# Designing a minibinder for ChpC

The target is the chemosensory pili system protein ChpC from Pseudomonas.

Target sequence: MSQAPVAGSTAKAISSLLLPLSDRALLLPSVALAELINLCPVEPCPGAPEWYLGDIGWRELRLPLLSFETLSSGVVAAEPAAGARIAVINAIGGRPHLRFFALLVQGIPRPHKLDASLAPAGAPLAALELESAIVEGMVVRIPDLIAVEQRLADIGRI

Starting binder, the first reference: QEEEEEEESRLLSLLKRYLKENAKRNPDEIIKIYEEIKEDDEDTEFRKLELELLEESVEEIKETKKEMEKQ

All structures here are predicted, and every binding outcome is computed from them rather than measured.

## 1. D41Y

Problem: Binder loop residue D41 has no steady target contact. What does D41Y do?

Solution: Predicted affinity falls sharply, and the variant cannot be placed confidently on the target. The contacts do not explain why.

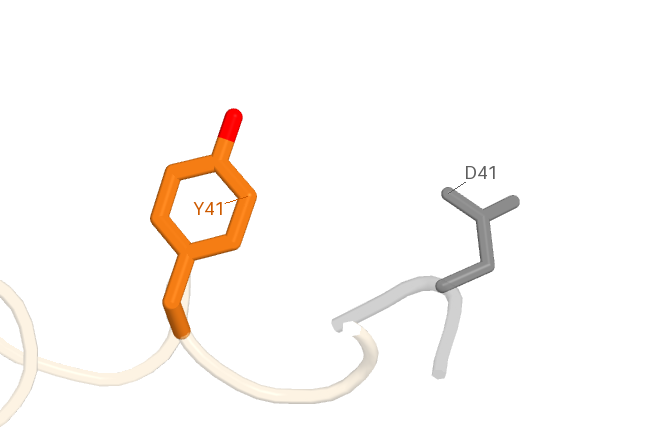
D41Y on the reference pose, with no target residue near enough to draw; close-ups show old side chains gray, new ones orange and target residues blue. Throughout, dashed lines are the polar contacts of just the one model drawn; the description keeps to bonds found in a majority of the models.

## 2. L14M, N22Q, F46Y

Problem: In binder helix 1, L14 rests on target L130 and I142, and N22 on target V31. In helix 2, F46 meets target L36 and I108. How do L14M, N22Q and F46Y fare together?

Solution: The combination is predicted to be strongly deleterious. No reliable pose emerges, so no single mutation can be blamed.

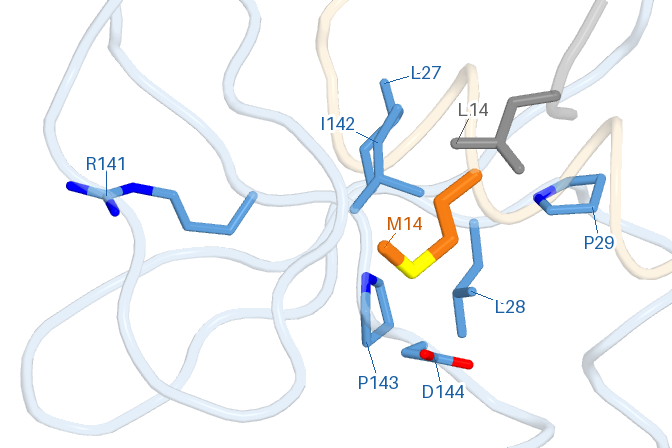
L14M on the reference pose, with target L27, L28, P29 and I142.

## 3. S9E

Problem: Binder loop residue S9 only grazes target A116 and L118. What follows from S9E?

Solution: The modelled interaction gets much weaker, and the binder's position becomes uncertain. A larger, charged side chain may fit poorly here.

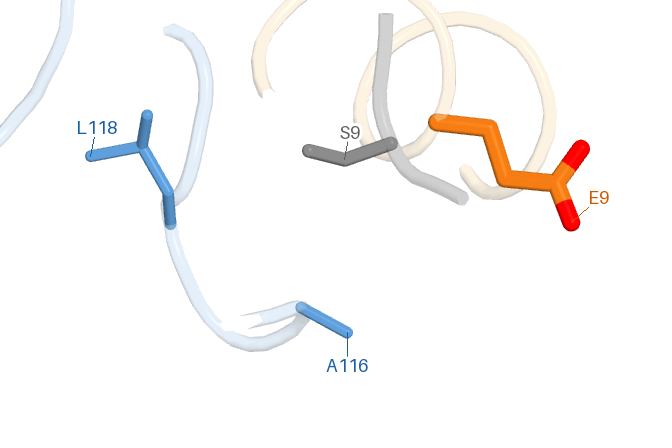
S9E with target A116 and L118.

## 4. E60D

Problem: E60, in binder helix 2, hydrogen-bonds to the backbone of target S15. What is the effect of E60D?

Solution: It is predicted to be highly damaging and yields no dependable pose. Aspartate keeps the charge but is one carbon shorter, so reach may matter.

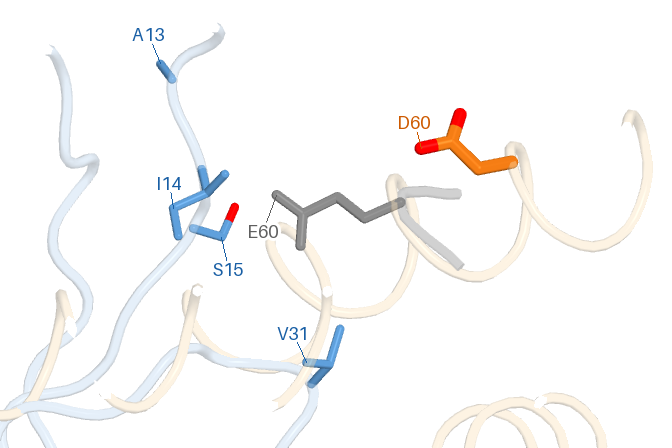
E60D on the reference pose, with target A13, I14, S15 and V31.

## 5. R25Q

Problem: R25, in binder helix 1, lies against target I92 and G94 and hydrogen-bonds to the I92 backbone. How does R25Q compare?

Solution: Predicted affinity falls steeply, and the binder adopts a different pose. Q25 merely brushes target G94 and R99, suggesting that arginine's length and hydrogen-bond donors help anchor this target loop.

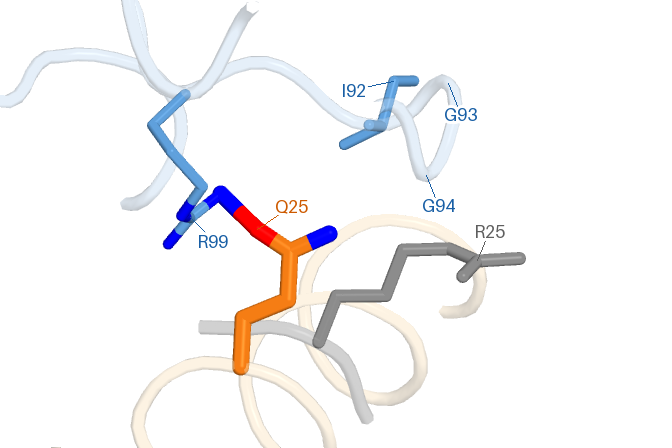
R25Q with target I92, G93, G94 and R99.

## 6. S57D

Problem: S57, in binder helix 2, touches target V31 and hydrogen-bonds to the backbone of target S30 and V31. What happens with S57D?

Solution: The modelled interaction gets weaker. D57 still touches V31 and bonds to S30, but the backbone bonds disappear. A small hydroxyl, able to both donate and accept hydrogen bonds, probably suits this spot better than a carboxylate.

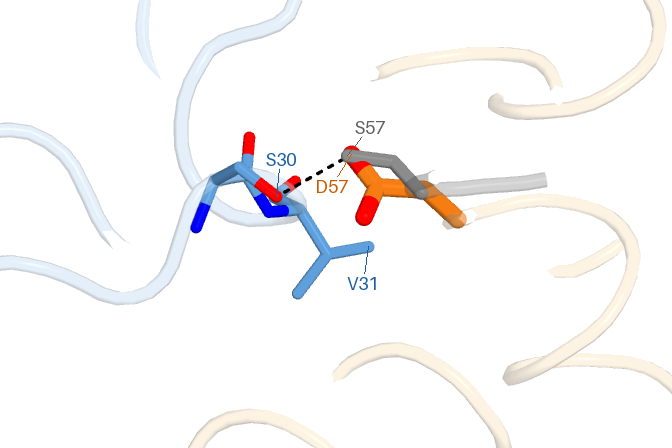
S57D with target S30 and V31.

## 7. E8Y

Problem: Binder loop residue E8 makes no lasting target contact. What does E8Y bring?

Solution: The mutation is predicted to be severely deleterious, leaving no trustworthy pose. The contacts offer no explanation.

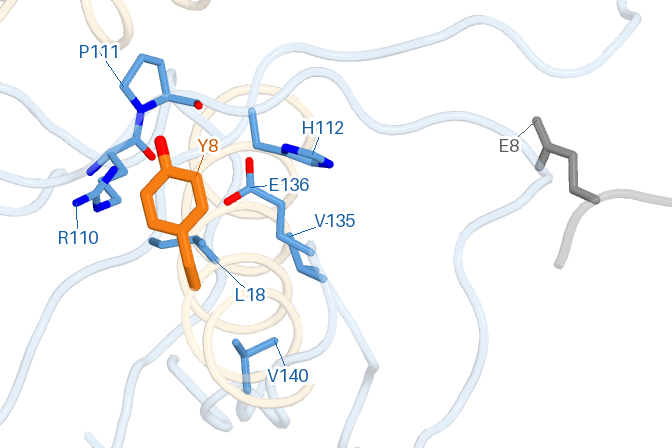
E8Y on the reference pose, with target L18, R110, P111 and H112.

## 8. L11P

Problem: L11, near the start of binder helix 1, sits against target L118, A119, P120, E131 and A133. What comes of L11P?

Solution: It is predicted to be beneficial, and this variant becomes the reference. P11 keeps all those contacts except A119, while binder L14 gains target E131. Proline is often accommodated in a helix's first turn, where it may steady the backbone while still offering a nonpolar surface.

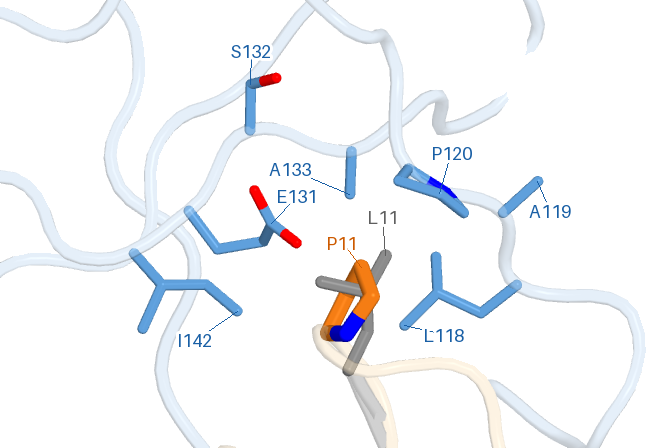
L11P with target L118, P120, E131 and A133.

## 9. S9W, Y18V, I33W

Problem: Binder S9 now hydrogen-bonds to the backbone of target L118. In helix 1, Y18 contacts target L28, P29, I92, I142 and L145 and bonds to the P143 and L145 backbone, while I33 meets target W58 and R59. How do S9W, Y18V and I33W perform?

Solution: Predicted affinity falls a long way. W33 adds target A34 and E35, but W9 trades its hydrogen bond for contact with target A116, and V18 retains only P29 and L145. Losing tyrosine's ring and hydroxyl is a plausible cause, though not an isolated one.

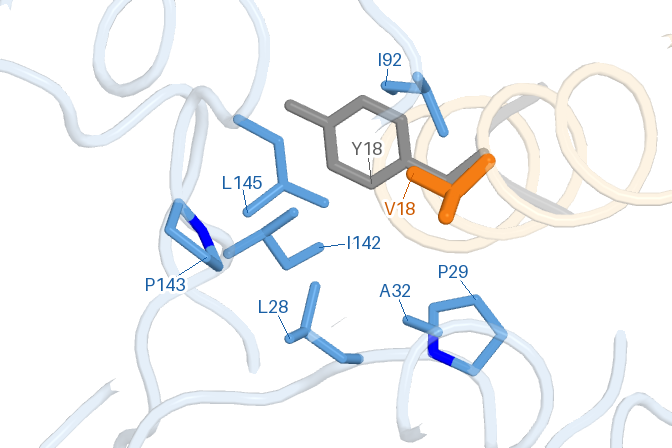
Y18V with target L28, P29, I92, P143 and L145.

## 10. L12F, K16R, L53I

Problem: In binder helix 1, L12 touches target I14, D115 and A116, and K16 also touches I14. In helix 2, L53 meets target L17. What do L12F, K16R and L53I do together?

Solution: The modelled interaction gets much stronger, and all three mutations pass into the reference. Each position keeps its contacts, with F12 adding target L114 and I53 adding target P111. Binder E8 now rests on target A116, and S9 hydrogen-bonds to its backbone. Fuller nonpolar packing may help seat the neighboring binder loop, but the credit belongs to the set.

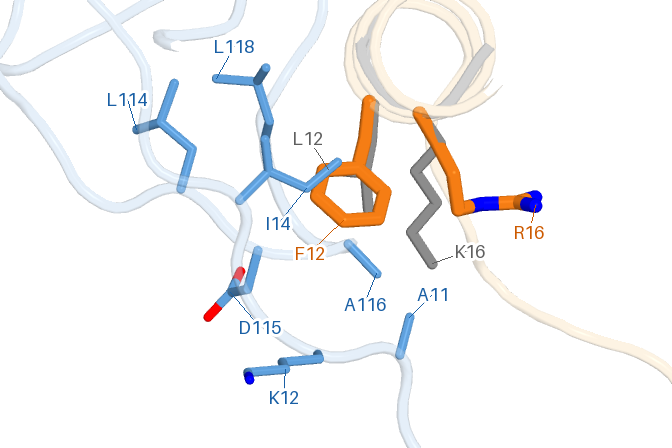
L12F and K16R with target I14, L114, D115 and A116.

## 11. L19V, D41Y, E60D

Problem: L19, in binder helix 1, lies on target I14 and V31. Binder D41 has no stable partner, and E60 bonds to both the backbone and side chain of target S15. What results from L19V, D41Y and E60D?

Solution: The trio is predicted to be very damaging. V19 adds target P29 as binder L15 loses it, Y41 finds no partner, and D60 keeps only the backbone bond. Binder D40 also loses its salt bridge to target R59. D41Y and E60D each fared badly alone, so either could contribute.

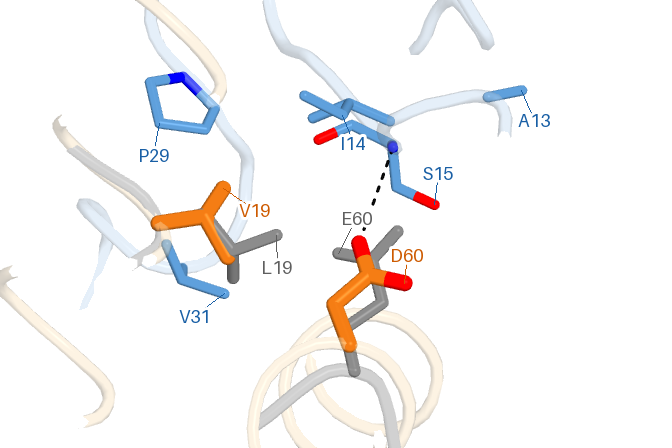
E60D and L19V with target I14, S15, P29 and V31.

## 12. I30L

Problem: I30, in binder helix 1, makes only glancing contact with target V31 and N90. How does I30L fare?

Solution: Predicted affinity falls substantially. L30 only skims N90, while binder R25 leaves target I92 and G94 for N90, A91 and R99. The change in branching may act indirectly by displacing that arginine.

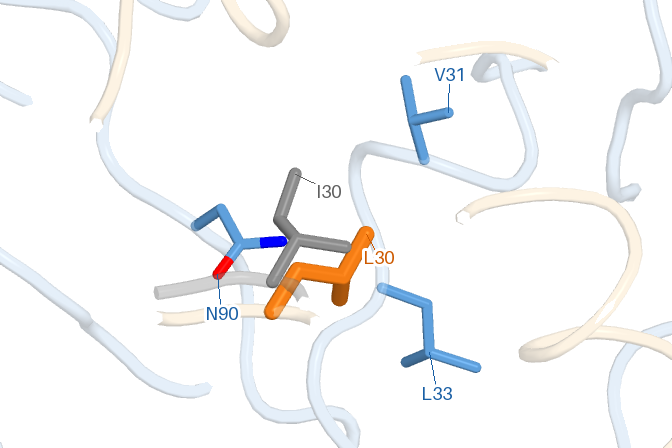
I30L with target V31, L33 and N90.

## 13. L19V, I37V, L54F

Problem: Binder L19 contacts target I14 and V31, I37 in helix 1 meets target E35, and L54 in helix 2 grazes target L33 and A34. What is the effect of L19V, I37V and L54F?

Solution: Together they are predicted to be deleterious. V37 keeps E35, F54 settles on A34, and V19 again takes target P29 from binder L15. Binder S9 loses a hydrogen bond to target A116, so local gains may come at a cost elsewhere.

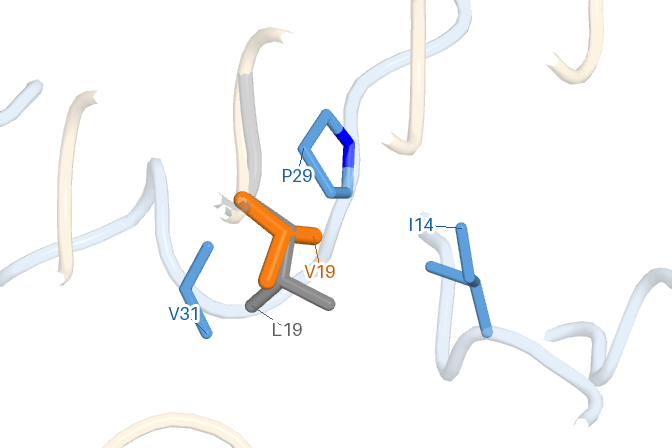
L19V with target I14, P29 and V31.

## 14. E8K, E29D, L49N

Problem: Binder E8 touches target A116. E29, in helix 1, forms a salt bridge with target R99 and rests on F100, while L49, in helix 2, meets target P111. What follows from E8K, E29D and L49N?

Solution: The modelled interaction gets far weaker, and the pose shifts. K8 has no steady contact, D29 bonds to target N90 instead, and N49 moves to target T10 and A11. Losing both a salt bridge and a nonpolar contact could explain the slip.

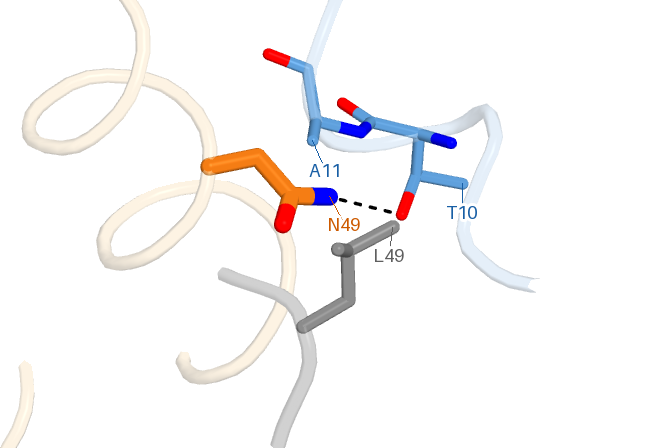
L49N with target T10 and A11, the old binder laid onto the new pose.

## 15. Y18Q, F46K, E56D

Problem: Binder Y18 contacts target L28, P29, I92, P143 and L145, and F46 covers target L36, I37, N38, R85 and I108. E56, in helix 2, bonds to target S15 and pairs with K113. How do Y18Q, F46K and E56D compare?

Solution: Predicted affinity falls heavily. D56 keeps both partners, but Q18 holds only P29 and L145, and K46 touches only R85, a like charge. Removing the two aromatic rings is the likeliest cause.

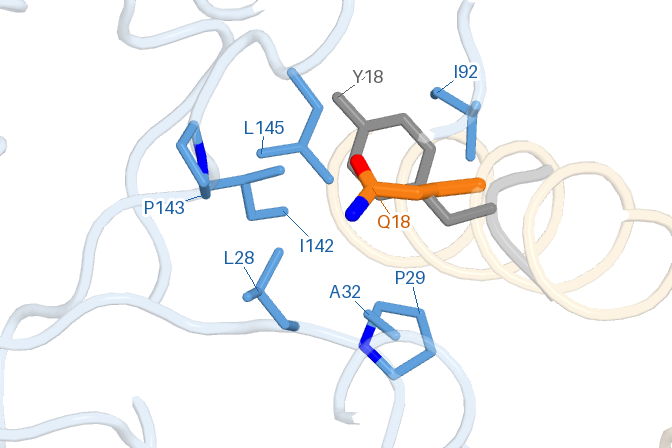
Y18Q with target L28, P29, I92, P143 and L145.

## 16. E3P, E45K, R47E

Problem: In the binder's loops, E3 has no steady contact and E45 forms a salt bridge with target R85. R47, in helix 2, pairs with target E35 but lies near the like-charged R59. What do E3P, E45K and R47E do?

Solution: They are predicted to be strongly damaging, and the binder shifts. P3 stays unengaged, K45 bonds through its backbone to target S15, and E47 pairs with target K113. The reversed charges are probably repelled by their former partners.

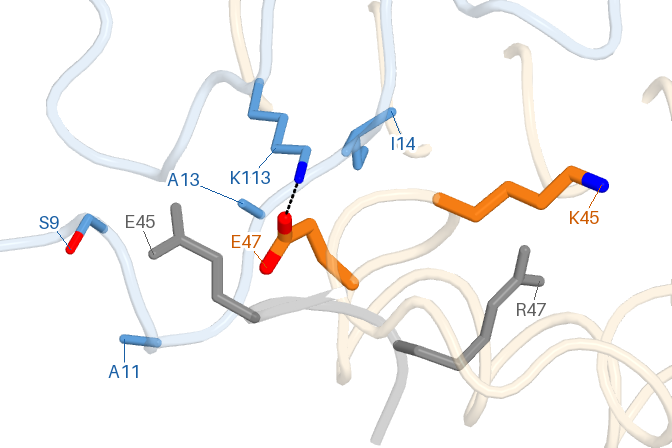
R47E and E45K with target A13, I14 and K113, the old binder laid onto the new pose.

## 17. R10I, I30V, I33M

Problem: In binder helix 1, R10 forms a salt bridge with target E131, I30 brushes target V31 and N90, and I33 rests on target W58. What happens with R10I, I30V and I33M?

Solution: The modelled interaction gets much weaker. V30 makes the same light contacts, and M33 adds target R59. I10 still touches E131 but cannot pair with its charge, which may account for part of the loss.

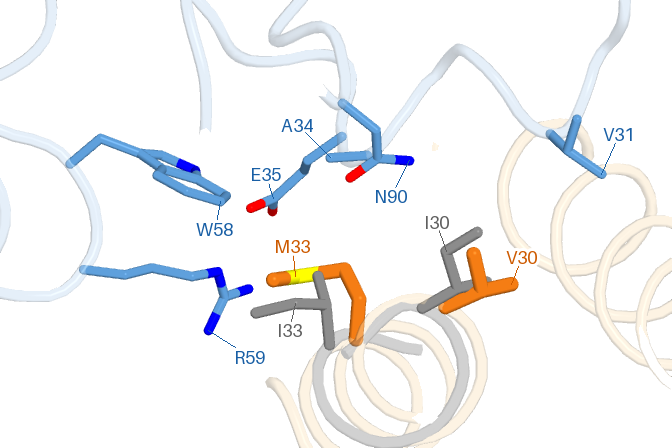
I33M and I30V with target V31, W58, R59 and N90.

## 18. S9D, E50P, E60D

Problem: Binder S9 hydrogen-bonds to the backbone of target A116 and L118. In helix 2, E50 bonds to the backbone of target L36 near the like-charged E35, and E60 holds target S15. What comes of S9D, E50P and E60D?

Solution: The set is predicted to be highly deleterious. D9 only grazes target E131, P50 loses steady contact, and D60 keeps just its backbone bond. Binder R10 also loses its salt bridge to E131. These losses probably add up, and proline may distort helix 2.

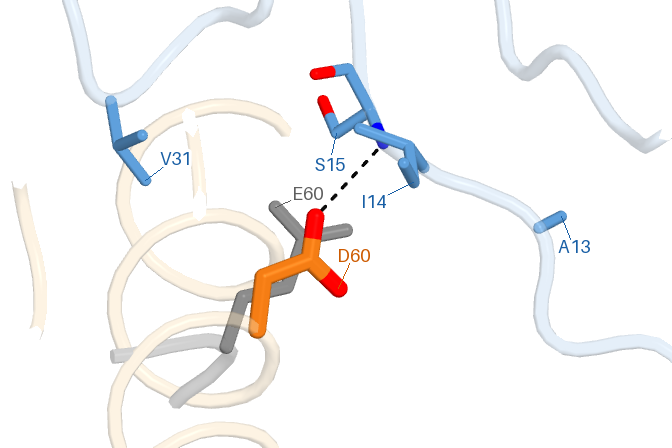
E60D with target A13, I14, S15 and V31.

## The best design and what ChpC wants

The best design is variant 10, which carries L11P, L12F, K16R and L53I. Its modelled interface is confident, and its predicted affinity is far above that of the starting binder.

Final sequence: QEEEEEEESRPFSLLRRYLKENAKRNPDEIIKIYEEIKEDDEDTEFRKLELEILEESVEEIKETKKEMEKQ

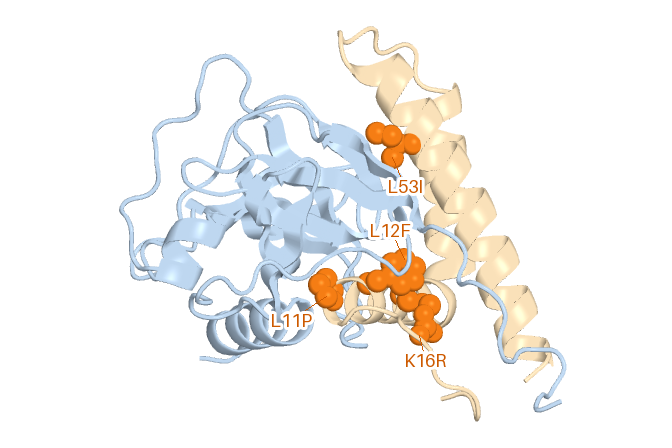
The final complex, with the target pale blue, the binder pale orange and the mutated side chains as orange spheres.

The predictions favor a nonpolar face on binder helix 1: proline at 11 against target L118 and P120, phenylalanine at 12 against target I14 and L114, and leucines at 14 and 15 around target I142. Binder Y18 adds a ring and a hydroxyl near target P143 and L145. On helix 2, they favor F46 against target L36 and I108, with L49 and I53 against target P111.

Around this core, the models prefer binder S9, R25, S57 and E60 for hydrogen bonds to the target backbone. They also favor keeping binder R10, E29, E45 and R47 opposite target E131, R99, R85 and E35, respectively. The evidence for many of these positions comes only from combined mutations.

The predictions argue against acids at binder positions 9 and 57, shorter side chains at 25 and 60, and probably against losing the aromatic rings or reversing paired charges. Even positions with little contact call for care, since E8Y, I30L and D41Y each sharply lower predicted affinity on their own.